# Designing a minibinder against an Angustibacter anti-sigma factor antagonist

The target was the anti-sigma factor antagonist from Angustibacter sp. Root456.

Target sequence: MRPDPGVVQVTASGELDAATDELSRALDSAVAGGADRLVVDLLDVTFIDSSVVRDLVLAHRAVSERGGWVRIVYTHHLIKRVIEICGLTQVFPQYPTVAAAISRTPHHSDVNVGGSTRGGAS

Starting binder sequence: PNIDEEIEELKKYASKDTVEYISRMLKKMPESEKQRKELDKLLNKLKELMKKYSSSEKPEQNIDFQLDLLDFISELEKANQ

Folding the sequences together gives this model.
């Protein structure tokens, strides 16, 4: 059984805002590199602002235009609240783990995907 | 421009959480002549945003609308600093 091929993972940590461009650069690189399936792991992120949400939406648009998806992984309540305020809950449903995001098992599901959570195909 | 009028119209375009947040942020802007001009500019921008997407059947599912709304929210947050 092999992992889901073509999944690119971008991981960030801490507090992210307009002054933090590391996530934006990583998203741009993944999109430019042809990512069709992009997981953005925000489990170690405690805050995002509307500029970070905008970057996620831009990546979502670019990937969706070529038939792919972007899923974000978060559990922190402040991230959930910002996504709700921005009206993006349907675009970015909550995934509690990378494995759940790859299997499309949102937070309220009790189904877990076993196996590798490595980024990208190999 | 009138806050309550624009907020009532916004309900046709955005989720309840978004509408409530924008309403609260607009209503708490300071009451000075300078801030009234800023509020009028923001209300006109919100009106033009909604007009731009007035023919959209489901604007909350339109990615370009969502991006424009995020830009508006960011500007509103800066005005309340």
């Amino acid at each position: 059984m092999r992992p889901d091929p073509g999944v690119v993972q971008v991981t960030a940590s801490g507090e992210l805002d307009a002054a933090t461009d590391e996530l934006s650069r990583a998203l741009d690189s993944a999109v430019a590199g042809g990512a069709d399936r992009l997981v953005v792991d925000l489990l170690d992120v405690t805050f995002i602002d509307s500029s970070v949400v905008r970057d996620l939406v831009l990546a979502h648009r670019a990937v969706s235009e070529r038939g792919g998806w972007v899923r974000i992984v978060y559990t922190h309540h402040l991230i959930k609240r910002v996504i709700e305020i921005c009206g993006l809950t349907q675009v970015f449903p909550q995934y509690p783990t990378v494995a759940a995001a790859i299997s499309r098992t949102p937070h309220h599901s009790d189904v877990n995907v076993g196996g590798s959570t490595r980024g990208g195909a190999s | 421009p009138n806050i309550d009028e624009e907020i009532e119209e916004l309900k046709k375009y955005a989720s309840k959480d978004t509408v409530e947040y924008i309403s609260r942020m607009l209503k708490k802007m300071p009451e000075s002549e300078k801030q009234r001009k800023e509020l009028d500019k923001l209300l006109n921008k919100l009106k033009e945003l909604m007009k731009k997407y007035s023919s959209s059947e489901k604007p909350e599912q339109n990615i370009d609308f969502q991006l424009d709304l995020l830009d508006f929210i960011s500007e509103l947050e800066k005005a309340n600093q």

Every structure and every change in binding described here was predicted computationally, and none was confirmed by measurement.

## Binder helix 4 and the target's Ser50 to Arg61 stretch

The first variant made the substitutions Leu67Ile + Leu70Ala in the binder's helix 4. Leu67 had rested on the target's Val57 and Leu58, and Leu70 on its Val53, Arg54 and Cys86. In the prediction, the pair appeared detrimental to binding, and it was dropped. Ile67 kept the old partners and added the target's Arg54. Ala70 still met Arg54 and made a backbone hydrogen bond to the target's Ser50, but lost Val53 and Cys86, the latter now contacted by the binder's Ile73. Alanine was probably too small for this site, although the altered branching at 67 may have contributed.

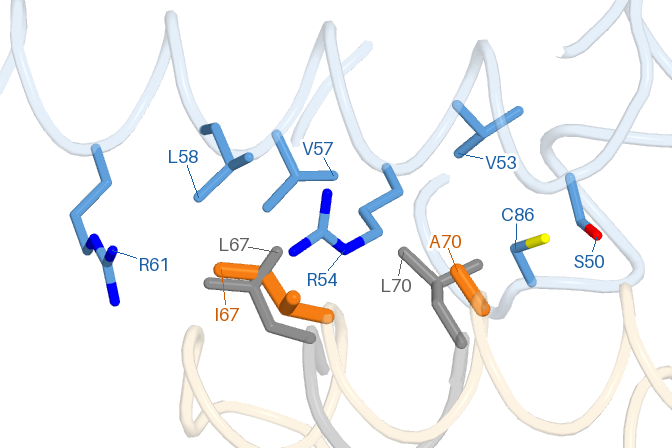
Leu67Ile + Leu70Ala, with old side chains in gray, new ones in orange and target residues, including Val53, Arg54, Val57 and Cys86, in blue. Only one of the repeated predictions is pictured each time, with dashes for its possible hydrogen bonds; only those that persist from model to model count as bonds in the text.

Leu70Tyr + Asp71Arg changed the same leucine along with Asp71, which lay against the target's Arg54 and formed a salt bridge with it. Relative to the starting design, the variant was predicted to disfavor complex formation strongly. It could not be placed reliably on the target, so there were no new contacts to read. Plausibly the tyrosine ring was too bulky, the new arginine repelled Arg54, or both.

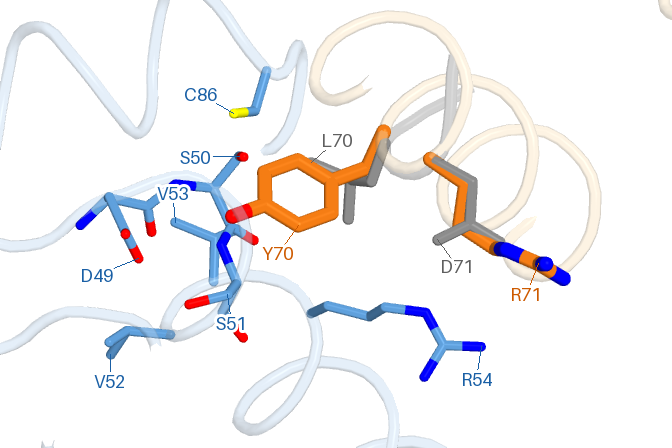
Leu70Tyr + Asp71Arg laid onto the earlier design's pose, beside the target's Ser50, Val53, Arg54 and Cys86.

Asp64His + Leu70His replaced Leu70 and the aspartate that paired with the target's Arg61. For modelled binding, this was very harmful. Again no dependable arrangement of the complex emerged. Histidine cannot supply a negative charge at 64, and its polar ring may have suited the nonpolar contacts at 70 poorly.

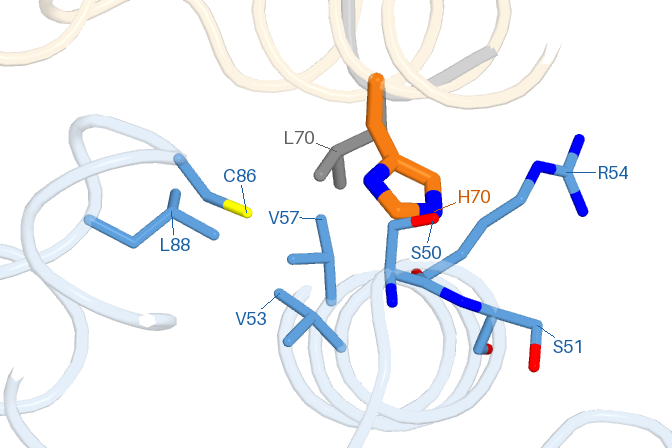
Leu70His laid onto the earlier design's pose, among the target's Val53, Arg54, Val57 and Cys86.

Leu67Phe + Asp71Asn altered the leucine on the target's Val57 and Leu58 and the acid on its Arg54. In silico, it looked like a downgrade. Phe67 found only the partners that leucine already had, while Asn71 merely grazed Arg54. A neutral amide cannot form a salt bridge, so the likely cost was the lost charge pair, with no evident return from the larger ring.

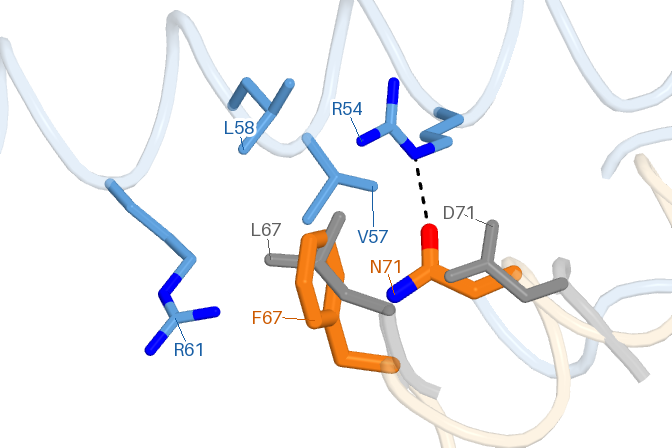
Leu67Phe + Asp71Asn with the target's Arg54, Val57, Leu58 and Arg61.

Asp64Leu + Leu67Tyr exchanged the partner of the target's Arg61, together with that same leucine over Val57 and Leu58. Its predicted affinity trailed that of the starting design. Leu64 made no lasting contact, and Tyr67 lay on the target's Val57, Arg61 and Leu88. Elsewhere, the binder's Ile63 traded the target's Arg61 for Val91, and its Asp17 and Gln66 gained packing against the target's Arg81 and Gly87, respectively. These additions apparently did not make up for the missing salt bridge or the altered fit at 67.

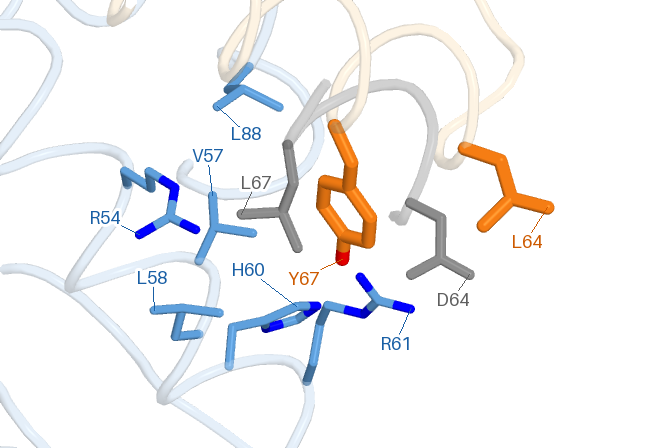
Asp64Leu + Leu67Tyr with the target's Val57, Leu58, Arg61 and Leu88.

## Binder helix 4 and the target's Cys86 and Leu88

Ile63Ser + Gln66Phe changed an isoleucine lying across the target's Val57, His60 and Arg61, and a glutamine resting on its Leu88. After these substitutions, the computed affinity was lower. Ser63 reached only Arg61, and Phe66 stayed on Leu88. Shrinking the nonpolar side chain at 63 was the more visible loss, though the ring at 66 could also have fitted badly.

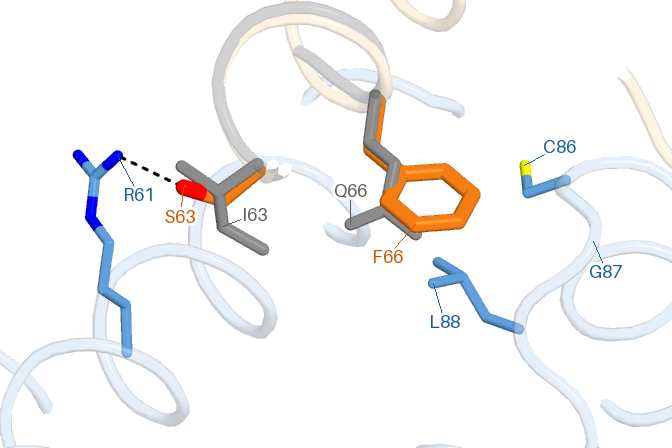
Ile63Ser + Gln66Phe, with the old binder laid onto the new pose, near the target's Arg61 and Leu88.

Gln66Trp + Ser74Lys revisited the glutamine on the target's Leu88 and changed a serine that only brushed its Ser50. Against the starting design, still the best so far, the modelled variant seemed to disfavor complex formation greatly. Trp66 remained on Leu88, Lys74 skimmed the target's Ser50 and Ser51, and the binder's Asp17 lost its salt bridge to the target's Arg81. The large indole may have shifted the binder, but these contacts did not explain so large a drop.

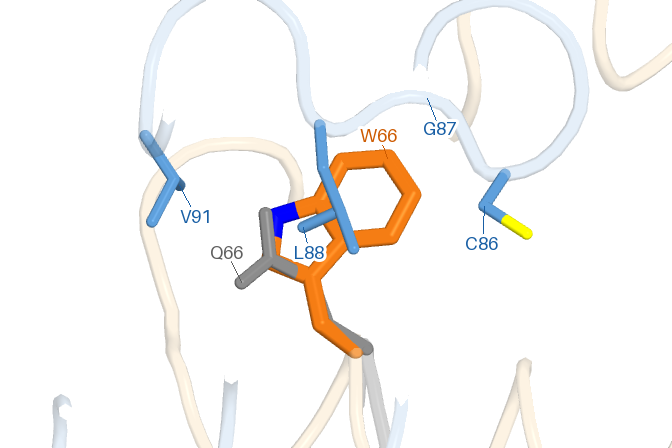
Gln66Trp with the target's Cys86, Gly87, Leu88 and Val91.

Gln61Glu + Leu70Ile changed a loop glutamine in marginal contact with the target's Gln90, and the leucine on its Val53, Arg54 and Cys86. For predicted binding, this was highly beneficial, and the variant became the best design so far and the base for what followed. Glu61 had no persistent partner. Ile70 kept Arg54 and Cys86 and exchanged Val53 for the target's Ser50 and Val57, while the binder's Ile73 settled onto the target's Ile85 and Cys86. Isoleucine has leucine's volume but branches nearer the backbone, which may have seated the helix better. The added negative charge could also have helped near an arginine-rich surface, so neither substitution could take sole credit.

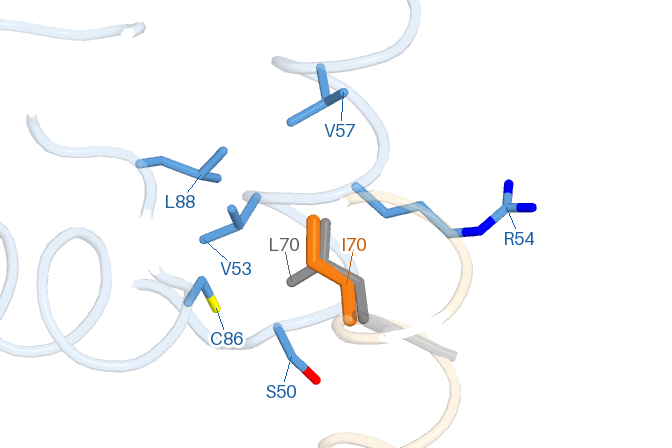
Leu70Ile among the target's Ser50, Val53, Arg54, Val57 and Cys86.

## Binder helices 2 and 4 around the target's Ile85

Thr18Ile + Ser55Glu replaced a helix 2 threonine, hydrogen-bonded to the backbone of the target's Ile85, and a loop serine with no regular target contact. Computationally, it looked like a severe downgrade. The binder's position became too uncertain to assign contacts. Isoleucine lacks a hydroxyl, so it may have buried a target backbone group without a partner, though an effect of Glu55 could not be excluded.

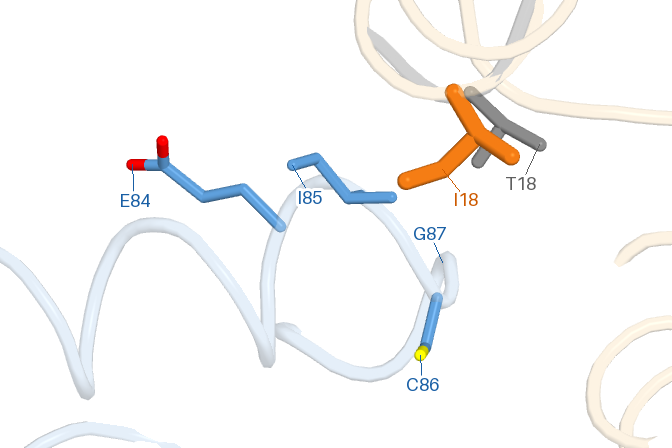
Thr18Ile laid onto the earlier design's pose, beside the target's Glu84, Ile85, Cys86 and Gly87.

Glu60Asn + Ile73Ala changed a loop residue without a stable partner and the isoleucine on the target's Ile85 and Cys86. The expected affinity fell far short of that of the best design so far. Neither new residue held a contact with the target. Lost nonpolar bulk at 73 was a reasonable explanation, although the variant also removed a negative charge.

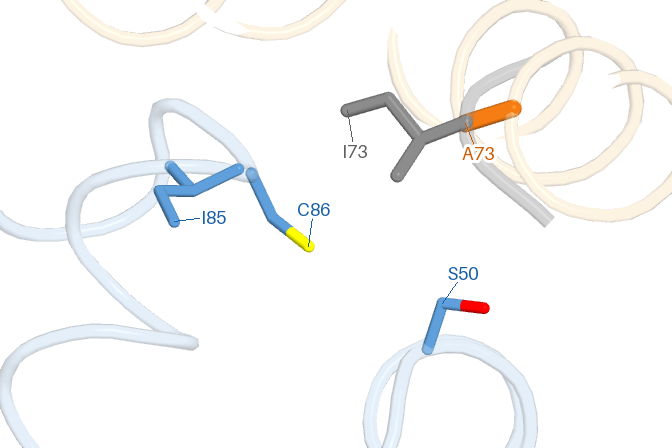
Ile73Ala with the target's Ser50, Ile85 and Cys86.

In Asp17Asn + Ile70Trp, the old aspartate had bridged to the target's Arg81 while lying against its like-charged Glu84, and the isoleucine had touched its Ser50, Arg54, Val57 and Cys86. After the change, predicted affinity was much lower. No trustworthy binding mode was found. All the variants with a ring at 70 behaved this way despite different accompanying substitutions, which suggested that the site had little room for one.

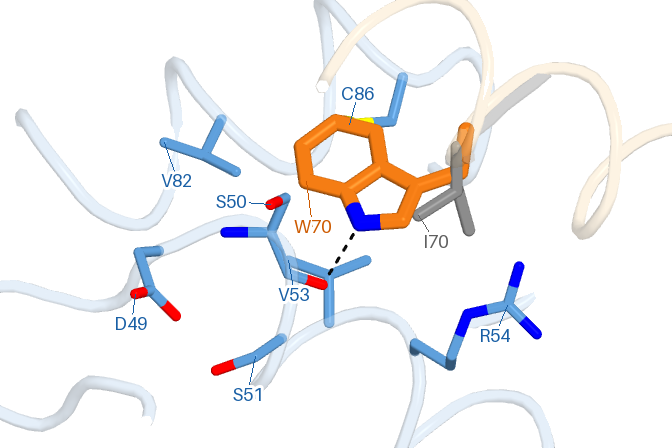
Ile70Trp with the target's Ser50, Val53, Arg54 and Cys86.

Tyr21Glu + Glu77Gly replaced a tyrosine leaning on the target's Ile85 and a glutamate hydrogen-bonded to its Ser50. The pair appeared detrimental to modelled binding. Glu21 still touched Ile85 and gained a salt bridge to the target's Arg81, whereas Gly77 lost hold of the target. The new charge pair apparently did not repay the lost ring and hydrogen bond, and glycine may also have loosened helix 4.

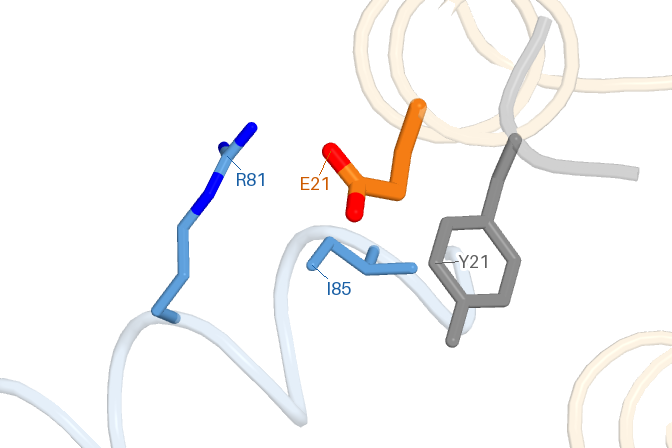
Tyr21Glu with the target's Arg81 and Ile85.

Leu67Lys + Ile70Val changed the leucine on the target's Val57 and Leu58 and the isoleucine amid its Ser50, Arg54, Val57 and Cys86. Relative to the best design so far, it was predicted to disfavor complex formation. Lys67 kept leucine's partners, presumably through its aliphatic stem, while Val70 met the target's Val53, Arg54 and Cys86. The binder's Asp17, Asp71 and Ile73 lost their packing against the target's Glu84, Arg54 and Ile85, respectively. A smaller residue at 70, a charge on a nonpolar patch, or both may have loosened the fit.

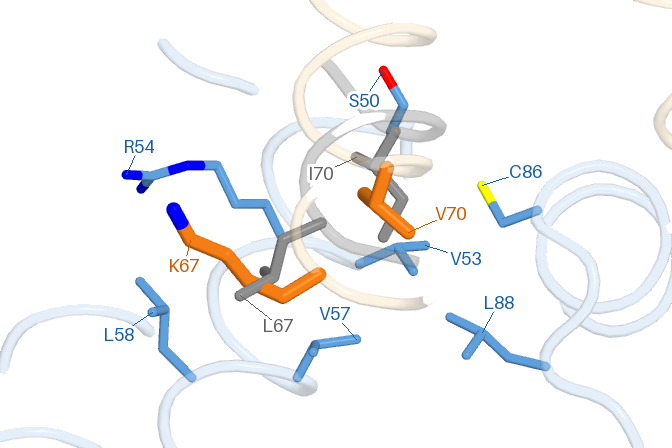
Leu67Lys + Ile70Val with the target's Val53, Arg54, Val57, Leu58 and Cys86.

## The binder's periphery and its contact face

Leu26Phe + Lys51Glu changed residues in the binder's helices 2 and 3, neither in sustained contact with the target. For predicted binding, the pair was essentially inconsequential, and it was not kept. The new side chains did not engage the target either, which probably explained the indifference.

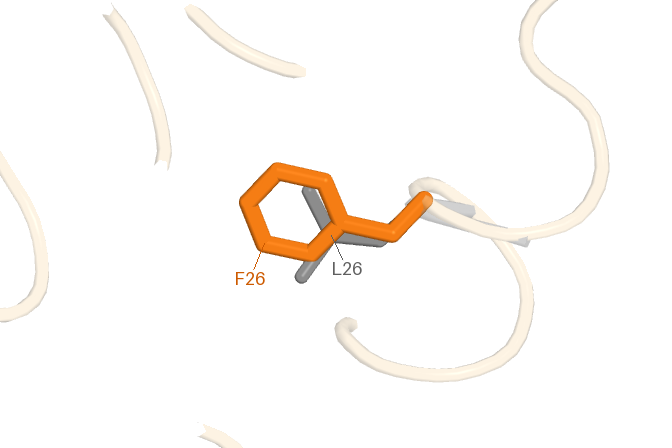
Leu26Phe, with no target residue near enough to be drawn.

Ser15Ala + Asp17Met replaced a serine that grazed the target's Glu84 and Gly87, and the aspartate beside its Arg81 and Glu84. In silico, it looked like a wash, and the best design so far stood. Ala15 brushed Gly87, and Met17 lay on Glu84 with no bridge to Arg81. Losing an attraction and a repulsion together may have roughly cancelled out. The binder's Ile73 also lost its packing on the target's Ile85 and Cys86, a warning against explaining the earlier outcomes by those contacts alone.

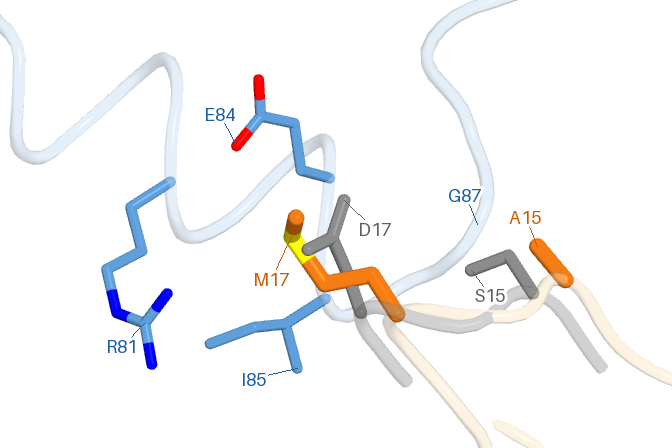
Ser15Ala + Asp17Met with the target's Arg81, Glu84, Ile85 and Gly87.

Ile63Leu + Ile73Arg changed one isoleucine that now sat on the target's His60 and Arg61 and another on its Ile85 and Cys86. The computed affinity lagged far behind that of the best design so far. Leu63 retained only Arg61 and Arg73 only Ile85, although the binder's Leu67 gained the target's Arg54. A charge beside nonpolar Ile85 may have cost more than simply losing contact there, and leucine may have matched the surface at 63 less well.

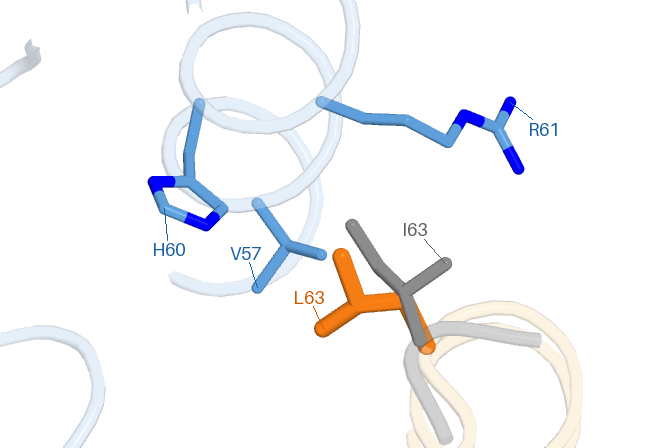
Ile63Leu with the target's Val57, His60 and Arg61.

Thr18Ser + Gln66Leu replaced the threonine bonded to the backbone of the target's Ile85 and the glutamine on its Leu88. Afterwards the predicted affinity was higher, and both substitutions were kept. Ser18 hydrogen-bonded to the backbone of the target's Ile85 and Gly87, as threonine had in the starting design, and Leu66 lay against Leu88. Serine preserved the hydroxyl with less bulk, while leucine offered a nonpolar partner smaller than the rings tried at 66. Either could have accounted for the gain.

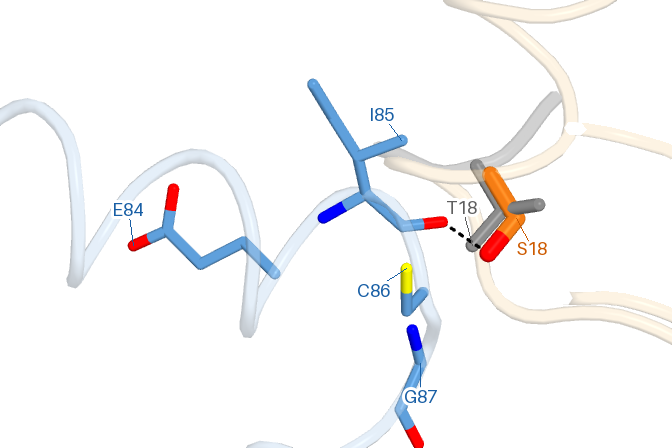
Thr18Ser with the target's Glu84, Ile85, Cys86 and Gly87.

Tyr21Leu + Leu67Asp, made on this updated design, changed the tyrosine on the target's Ile85 and the leucine now spanning its Val57, Leu58 and Arg61. In the prediction, it appeared severely detrimental to binding and was discarded. The complex had no well-defined geometry. A short, charged aspartate probably suited the nonpolar patch badly even with Arg61 nearby, and the loss of the ring at 21 may have added to the damage.

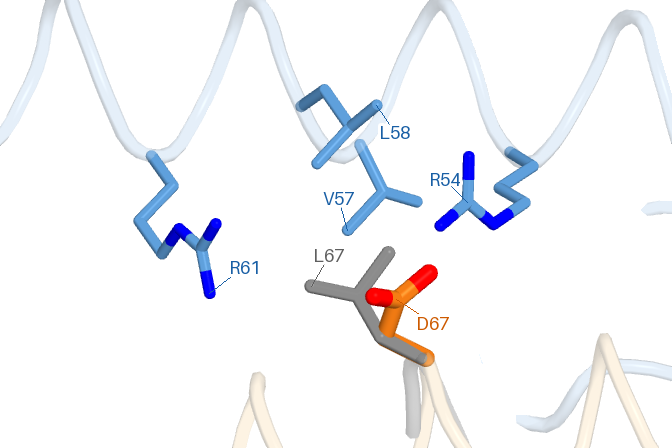
Leu67Asp laid onto the earlier design's pose, near the target's Arg54, Val57, Leu58 and Arg61.

## The interface as a whole

The best design overall carried Thr18Ser + Gln61Glu + Gln66Leu + Leu70Ile. It was predicted to bind far better than the starting design, and its interface was modelled with confidence.

Final binder sequence: PNIDEEIEELKKYASKDSVEYISRMLKKMPESEKQRKELDKLLNKLKELMKKYSSSEKPEENIDFLLDLIDFISELEKANQ

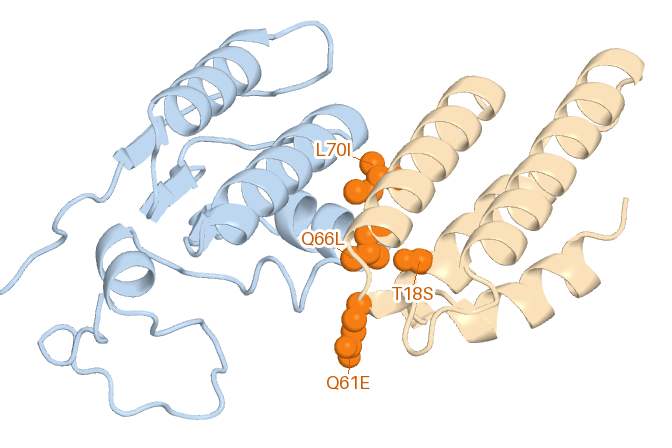
The whole final complex, with the target in pale blue, the binder in pale orange and the side chains that differ from the start as orange spheres.

Because substitutions always came in pairs, the preferences at single positions remained inferences. The predictions favored a ridge of medium-sized aliphatic side chains along the binder's helix 4. At its center were Ile70, against the target's Ser50, Arg54 and Cys86, and Leu67, on the target's Val57, Leu58 and Arg61. Flanking these were Ile63 on the target's His60, Arg61 and Val91, Leu66 on its Leu88, and Ile73 on its Ile85 and Cys86.

Beside that ridge, the predictions favored acids at binder positions 64 and 71, paired with the target's Arg61 and Arg54. On helix 2 they favored a small hydroxyl side chain at 18 for the target's backbone at Ile85 and Gly87, and tyrosine at 21 over Ile85. Binder positions 15, 17, 26 and 51 seemed more forgiving.

The changes to avoid in the binder, as judged by the predictions, were rings at 66, 67 or 70, smaller side chains at 63, 70 or 73, charges at 67 or 73, and removal of the hydroxyl at 18 or the acids at 64 and 71.